Client: What does the starting design look like against this PepSY domain-containing protein?

Target: MNSFFATFVVALFLFHQPLNAHLSSGHFLTDSTQSHLTSSSDNEITEAISITSLALEGKIIKAEKKFAKERTFWEVEVISPTGSTVELQVSTEEDKILAIIAEEGPFDYELIVADALKKFSEVRAQAESVSASKVLKWKLVESKSGMQYHFWMFTKGGAAQLKIDAVTGERIMKKSAKKKK

Starting minibinder: SDEDLEPLEEGYRRRGDRGLQRIRAFRDRDRDRDDRDRVDRLEIDNPPDDVEELLENVLEALREARREARR

Co-folded model of the target and the binder:
């Protein structure tokens, strides 16, 4: 997958260090610099940046370690080519993206998160077609039933939210009152 | 926000095609001595377009952060 290629670059970054190490300190030219035996936080940060760079084209401007809901992840902020900010929550322990959050457009980008997921551009177009409204904010989040795209828009009836299963592309709707069955 | 994190005094700087590139690394001030050099946040000003160059700059910034923490 594309994340594996960036992960391989991160795992092989030890060979990118020779020029840097000769100026910094010879202590880091040991065999440990070739492996994941350097500082684990160095590996985590560069891996999070690598995963992010494969998922979304743009300028990475921030990476910050966070802990929430009993999980550790990296909150990575990206400025898209058209200037909108996108936040990715990346787990280096699980080697995957836990969430993507975009509070403001433009949303004229594509994401490469996982082969099994429907493309963001397609799902956004579906959401706008169904609602006859422009998307103002979106998230890709993990739920109990799997990954979901959440879209927010203003419709004629006011603020609305659509949820779409990221694997099937099907709209997620609350069951009728007969859920007590 | 910055109350729990301490920026390195100068950070990593490099002149690039689009002006000055800067990476500021932050570590938890209250972390014990064995973890003092662990970086919990990077702020990257004017990043390069090339991902491999970005990663090289990040690695240099992290090495600089470790050097300063060992003082």
């Amino acid at each position: 997958m594309n994340s594996f290629f960036a992960t391989f670059v991160v795992a092989l970054f030890l060979f990118h260090q020779p020029l840097n190490a000769h100026l910094s300190s010879g202590h880091f030219l040991t065999d440990s610099t070739q492996s994941h035996l350097t500082s684990s936080s160095d590996n985590e940060i560069t891996e999070a940046i690598s995963i992010t760079s494969l998922a979304l084209e743009g300028k990475i401007i921030k990476a910050e370690k966070k802990f929430a809901k009993e999980r550790t992840f990296w909150e990575v902020e990206v400025i898209s080519p058209t200037g909108s900010t996108v936040e990715l929550q990346v787990s280096t322990e699980e080697d995957k993206i836990l969430a993507i959050i975009a509070e403001e457009g433009p949303f004229d980008y594509e994401l490469i998160v996982a082969d099994a997921l429907k493309k963001f551009s397609e799902v956004r177009a579906q959401a706008e077609s169904v609602s006859a409204s422009k998307v103002l904010k979106w998230k890709l989040v993990e739920s109990k039933s799997g990954m979901q795209y959440h879209f927010w828009m203003f419709t004629k009836g006011g603020a609305a939210q659509l949820k779409i299963d990221a694997v099937t592309g099907e709209r997620i709707m609350k069951k009728s009152a007969k859920k007590k069955k | 926000s910055d109350e729990d994190l301490e920026p390195l005094e100068e950070g990593y700087r490099r002149r690039g095609d689009r002006g000055l590139q800067r990476i500021r690394a932050f570590r938890d001030r209250d972390r014990d001595r064995d973890d003092r050099d662990r970086v919990d946040r990077l702020e990257i000003d004017n990043p390069p377009d090339d991902v491999e160059e970005l990663l090289e700059n990040v690695l240099e910034a992290l090495r600089e952060a470790r050097r300063e923490a060992r003082r």

Consultant: The binder's third strand pairs with a target strand, with D40, L42 and I44 making backbone hydrogen bonds to the target's K65, A63 and I61. The binder's helix lies against the target's D42, I45, T46, I49 and S53. All structures and binding effects here are computed, not measured.

Client: What does D28R+V51I do? D28 has no steady contact, and V51 rests on target S53.

Consultant: It is predicted to strengthen binding, and both mutations stay. The pose shifts, I51 still meets S53, and R28 grazes target K65. Either mutation could be responsible.

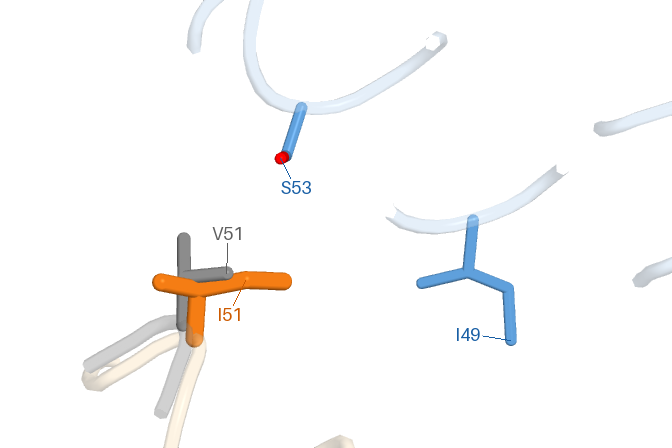
V51I near target I49 and S53, with the old side chain gray, the new orange and target residues blue. Here and below, any dashes link polar atoms that lie close in one sampled model; a bond that most other predictions lack is treated as absent in the text.

Client: And R38Y+L42W? R38 touches target S41 near the like-charged K65, while L42 touches target I45.

Consultant: This mutant ranks lower and is dropped. Y38 hydrogen-bonds to K65 and W42 reaches target W74, but binder V39 and L62 lose I45. Tryptophan may be too bulky here.

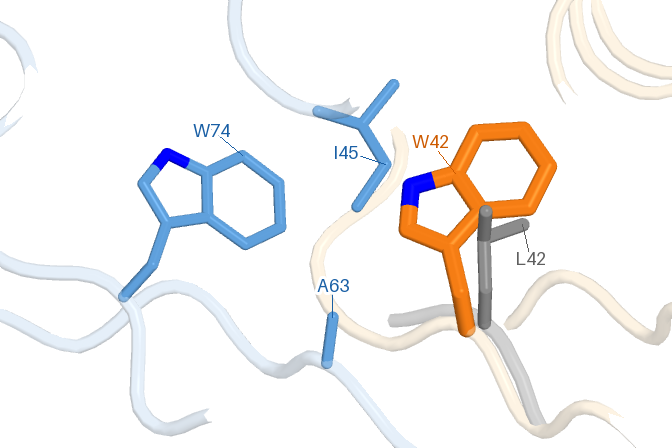
L42W beside target I45, A63 and W74.

Client: What about E3D+L42V? E3 has no steady contact, and L42 meets target I45 and A63.

Consultant: The predicted effect is positive, making this the best design so far. V42 keeps both contacts and nestles against A63, while binder R28 gains a salt bridge to target E64. Valine's preference for strands may help, though its effect is not isolated.

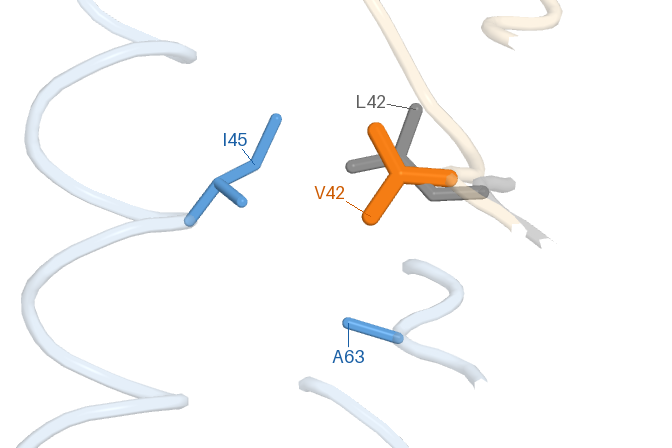
L42V beside target I45 and A63.

Client: How does P7L+D49N fare? P7 has no steady partner, and D49 forms a salt bridge with target K59.

Consultant: It ranks far lower. N49 only brushes K59, and binder R28 loses its bridge too. Removing the charge opposite that lysine is the likely cost.

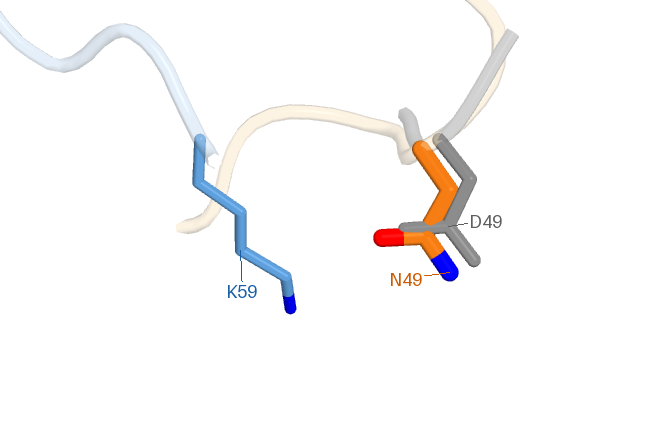
D49N beside target K59.

Client: And A25L+L55I? Only L55 has steady contacts, with target T46 and I49.

Consultant: Predicted binding is essentially unchanged, so the pair is not kept. I55 holds T46 but loses I49, while binder L62 gains target I45. Small packing changes may cancel.

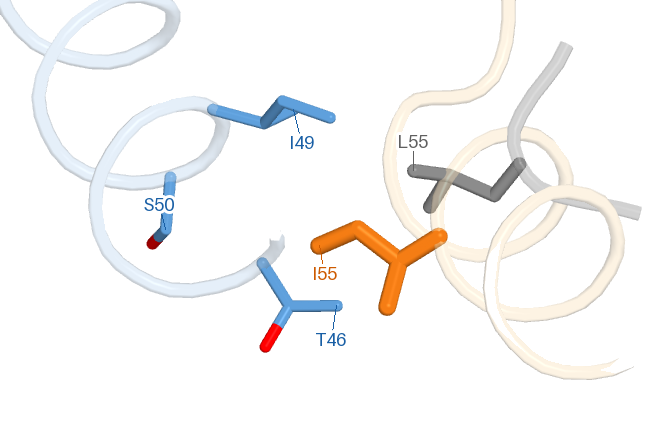
L55I near target T46, I49 and S50.

Client: What about V39I+P47E? V39 touches target I45 and makes a backbone hydrogen bond to S41, while P47 leans on target K59.

Consultant: It is predicted to weaken binding greatly. I39 keeps I45 without the hydrogen bond, and E47 hardly reaches K59. Proline may shape this loop in a way that a complementary charge cannot replace.

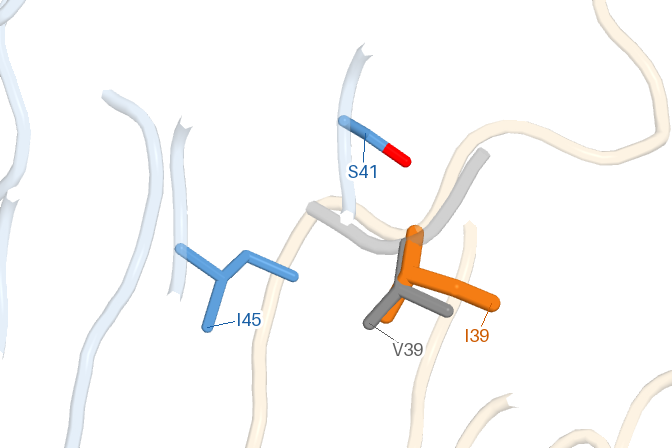
V39I beside target S41 and I45.

Client: What if P7L+A25L+L55I come together? Again, only L55 touches the target, at T46 and I49.

Consultant: This mutant ranks higher, and all three are carried forward. I55 retains both contacts, and binder I51 gains target I49. Neither new leucine contacts the target steadily, so the contacts hardly explain why adding P7L matters.

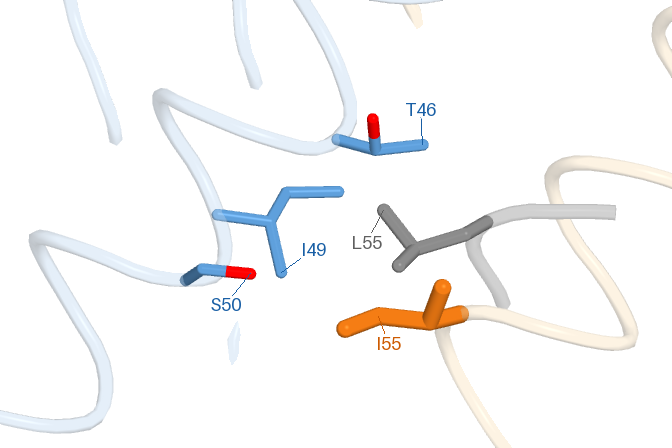
L55I near target T46, I49 and S50.

Client: And D37N+E52A+I55Y? D37 hydrogen-bonds with target S39, E52 has no steady partner, and I55 covers target T46 and I49.

Consultant: The predicted effect is negative. In a shifted pose, Y55 hydrogen-bonds to target S50 but leaves T46, and N37 loses the S39 bond. The new bonds apparently fail to offset those losses.

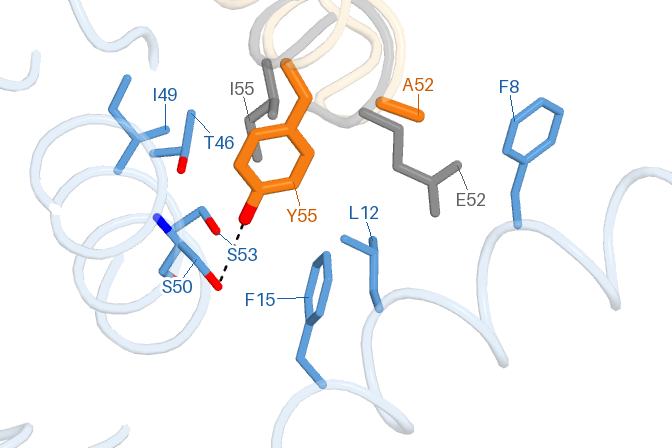
I55Y and E52A, with the old binder overlaid on the new pose, near target T46, I49, S50 and S53.

Client: What does R13D+D32R+D40I do? Only D40 engages the target, pairing with K65's backbone.

Consultant: It ranks lower. I40 preserves that pairing, but binder R28 loses its bridge to target E64, and V39 its bond to target S41. Aspartate may better suit the neighboring lysine.

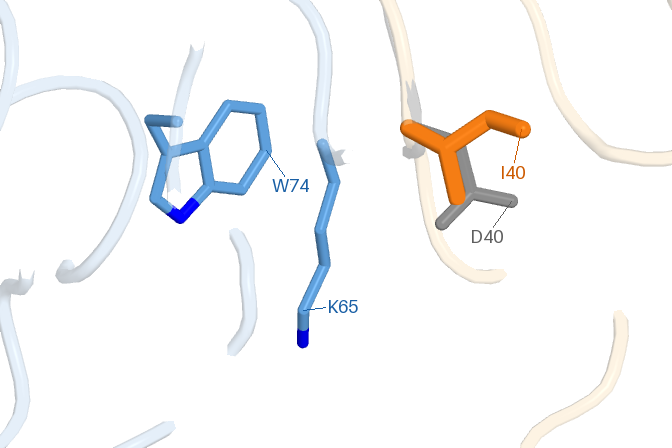
D40I near target K65 and W74.

Client: And I44P+I55W? I44 touches target I60 and pairs with I61, while I55 sits on target T46 and I49.

Consultant: The predicted effect is strongly negative, and no reliable pose emerges. Proline lacks the backbone NH used in strand pairing, and tryptophan may crowd the helices; either could be responsible.

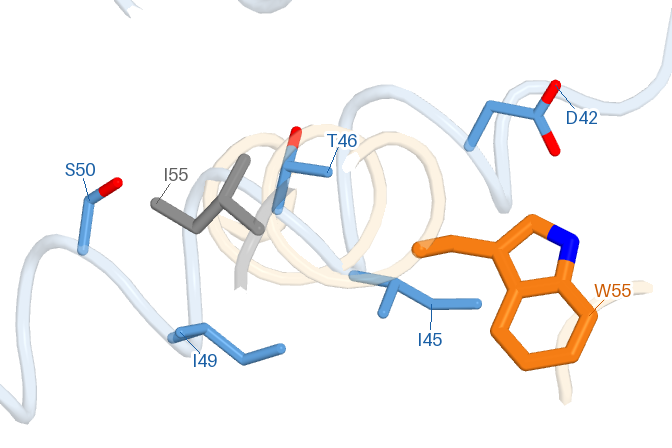
I55W overlaid on the earlier pose, near target I45, T46, I49 and S50.

Client: What about R28N+D37L? R28 bridges to target E64, and D37 bonds with target S39.

Consultant: Binding is predicted to weaken. N28 has no steady contact, and binder L37 merely skims target S41. Losing both polar interactions probably contributes.

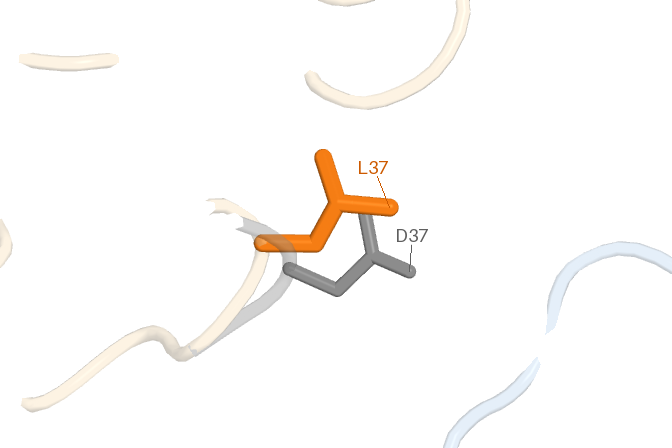
D37L, with the old binder overlaid on the new pose.

Client: And V42L+E68R? V42 meets target I45 and A63, while E68 has no steady partner.

Consultant: It ranks about level and is not adopted. L42 keeps the backbone bond and rests on A63 instead of I45. Both valine and leucine seem acceptable here.

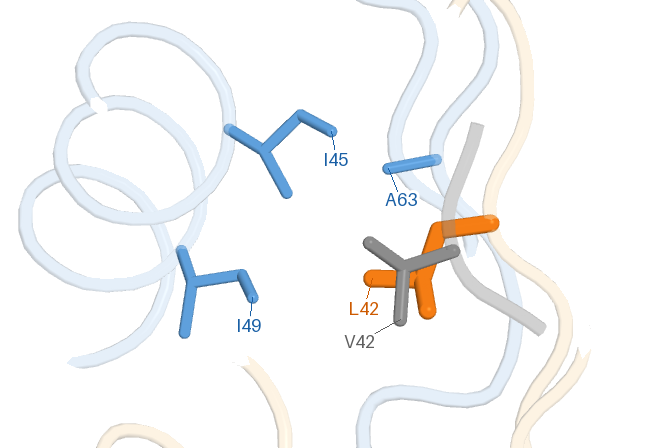
V42L near target I45, I49 and A63.

Client: How about L8E+D40I+V42L? L8 has no steady target contact, while D40 and V42 pair with target K65 and A63.

Consultant: This mutant ranks lower. Both backbone bonds survive, but binder R28 and V39 lose the same interactions as in the earlier D40I mutant. That casts suspicion on D40I, although L8E could disturb the binder's fold.

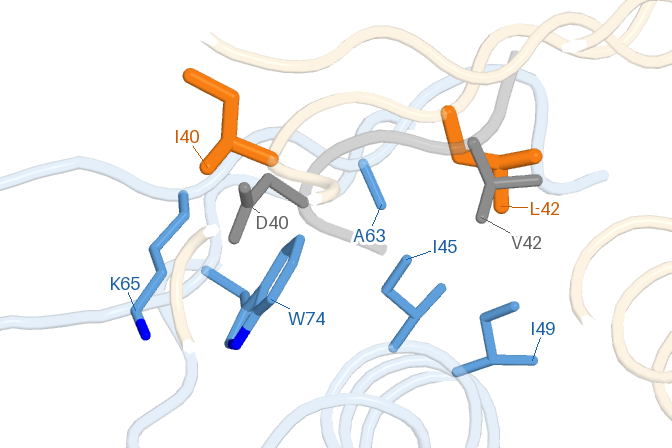
V42L and D40I near target I45, A63, K65 and W74.

Client: And I44E+L62V+R66V? I44 meets target I60 and I61, L62 touches target D42, and R66 forms a salt bridge with it.

Consultant: Predicted binding weakens sharply, with no dependable pose. Placing a charge against hydrophobic residues, shortening a packing side chain and removing a salt bridge could each contribute.

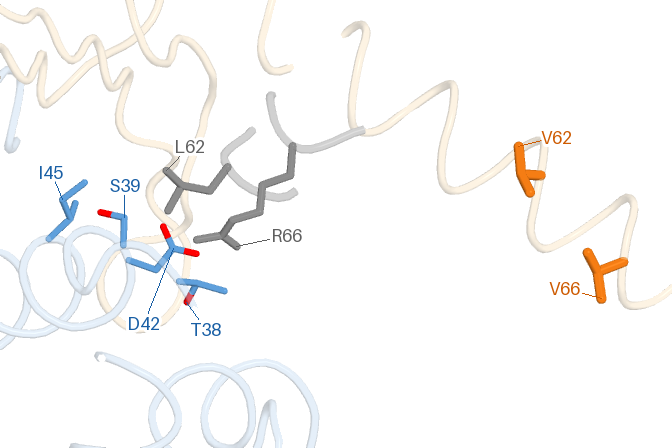
L62V and R66V overlaid on the earlier pose, near target T38, S39, D42 and I45.

Client: What does E9F+R38Y do? E9 has no steady contact, and R38 now just grazes target S39 and S41.

Consultant: It is predicted to strengthen binding and becomes the best design so far. Y38 lies against target S41, E44 and W74 and hydrogen-bonds to E44 and K65, though binder R28 loses its bridge. Tyrosine's ring and hydroxyl plausibly suit this mixed patch, suggesting L42W was the earlier liability. F9 might help indirectly.

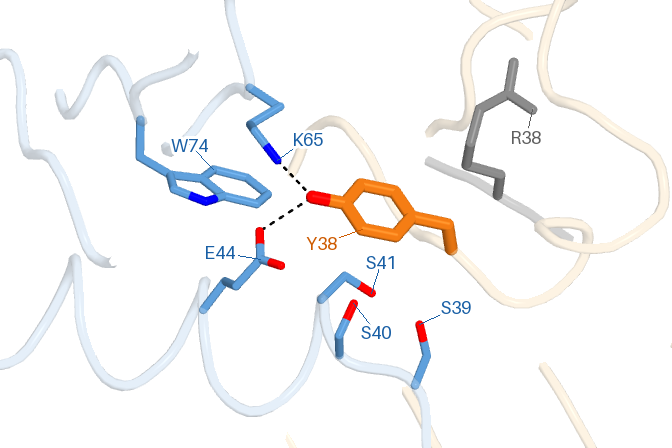
R38Y among target S41, E44, K65 and W74.

Client: And V42F+L62Y? V42 meets target I45 and A63, and L62 touches target D42.

Consultant: It ranks much lower. The pose shifts, F42 adds target I49 and K62, and Y62 hydrogen-bonds to target S41, but binder R66 loses its salt bridge. The larger rings may push the binder out of place.

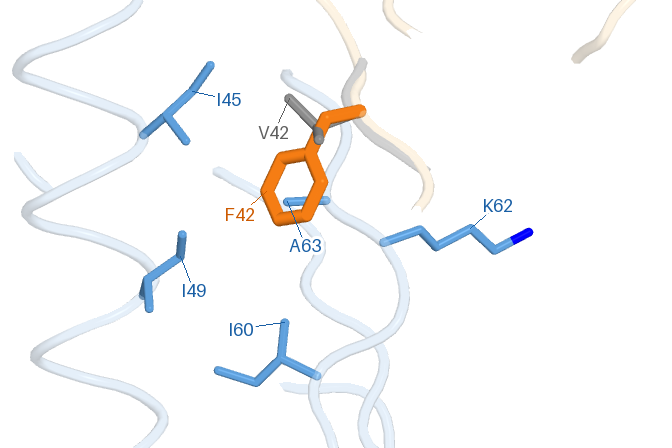
V42F among target I45, I49, I60, K62 and A63.

Client: What about R28M+V39S? R28 now lacks a steady partner, while V39 touches target I45 and bonds to S41.

Consultant: The predicted effect is large and negative. In a shifted pose, binder S39 keeps the bond but loses I45, and Y38 loses target E44. Valine's hydrophobic contact probably steadies this loop.

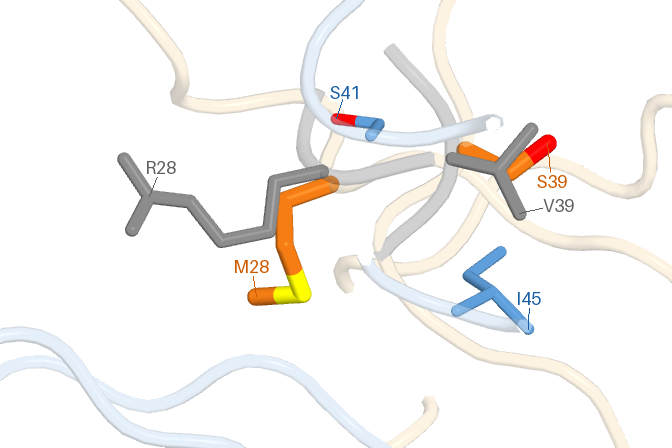
V39S and R28M, with the old binder overlaid on the new pose, near target S41 and I45.

Client: Which design is best overall?

Consultant: The one carrying E3D+P7L+E9F+A25L+D28R+R38Y+L42V+V51I+L55I, which ranks far higher than the start and has a confidently predicted interface.

Final design: SDDDLELLFEGYRRRGDRGLQRIRLFRRRDRDRDDRDYVDRVEIDNPPDDIEELIENVLEALREARREARR

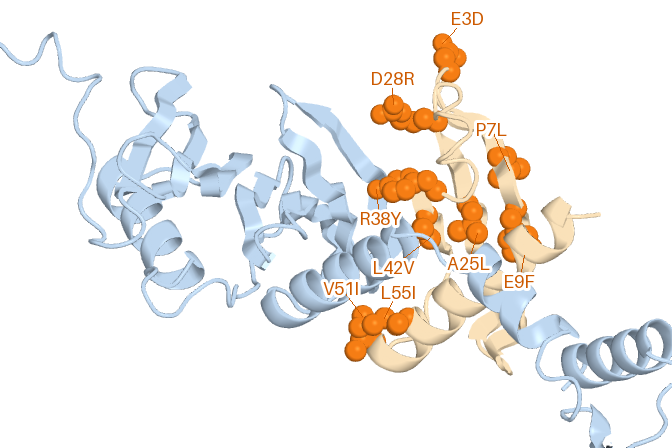
The final complex, with the target pale blue, the binder pale orange and mutated side chains as orange spheres.

Client: So what does this target want from a binder?

Consultant: The predictions favor a strand pairing with target I61, A63 and K65, with aspartate at binder position 40, valine or leucine at 42 and isoleucine at 44. In the flanking loops, they favor D37 by target S39, Y38 against target W74, a hydrophobic V39 on target I45, and P47 and an acidic D49 by target K59. On the helix, they favor aliphatic residues at 51, 55 and 62, with R66 bridging to target D42.

Because the mutations come in groups, individual preferences are inferences. Still, the predictions argue against aromatic bulk at binder positions 42, 55 and 62, proline or glutamate at 44, isoleucine at 40, replacing valine at 39, and losing the charge at 49.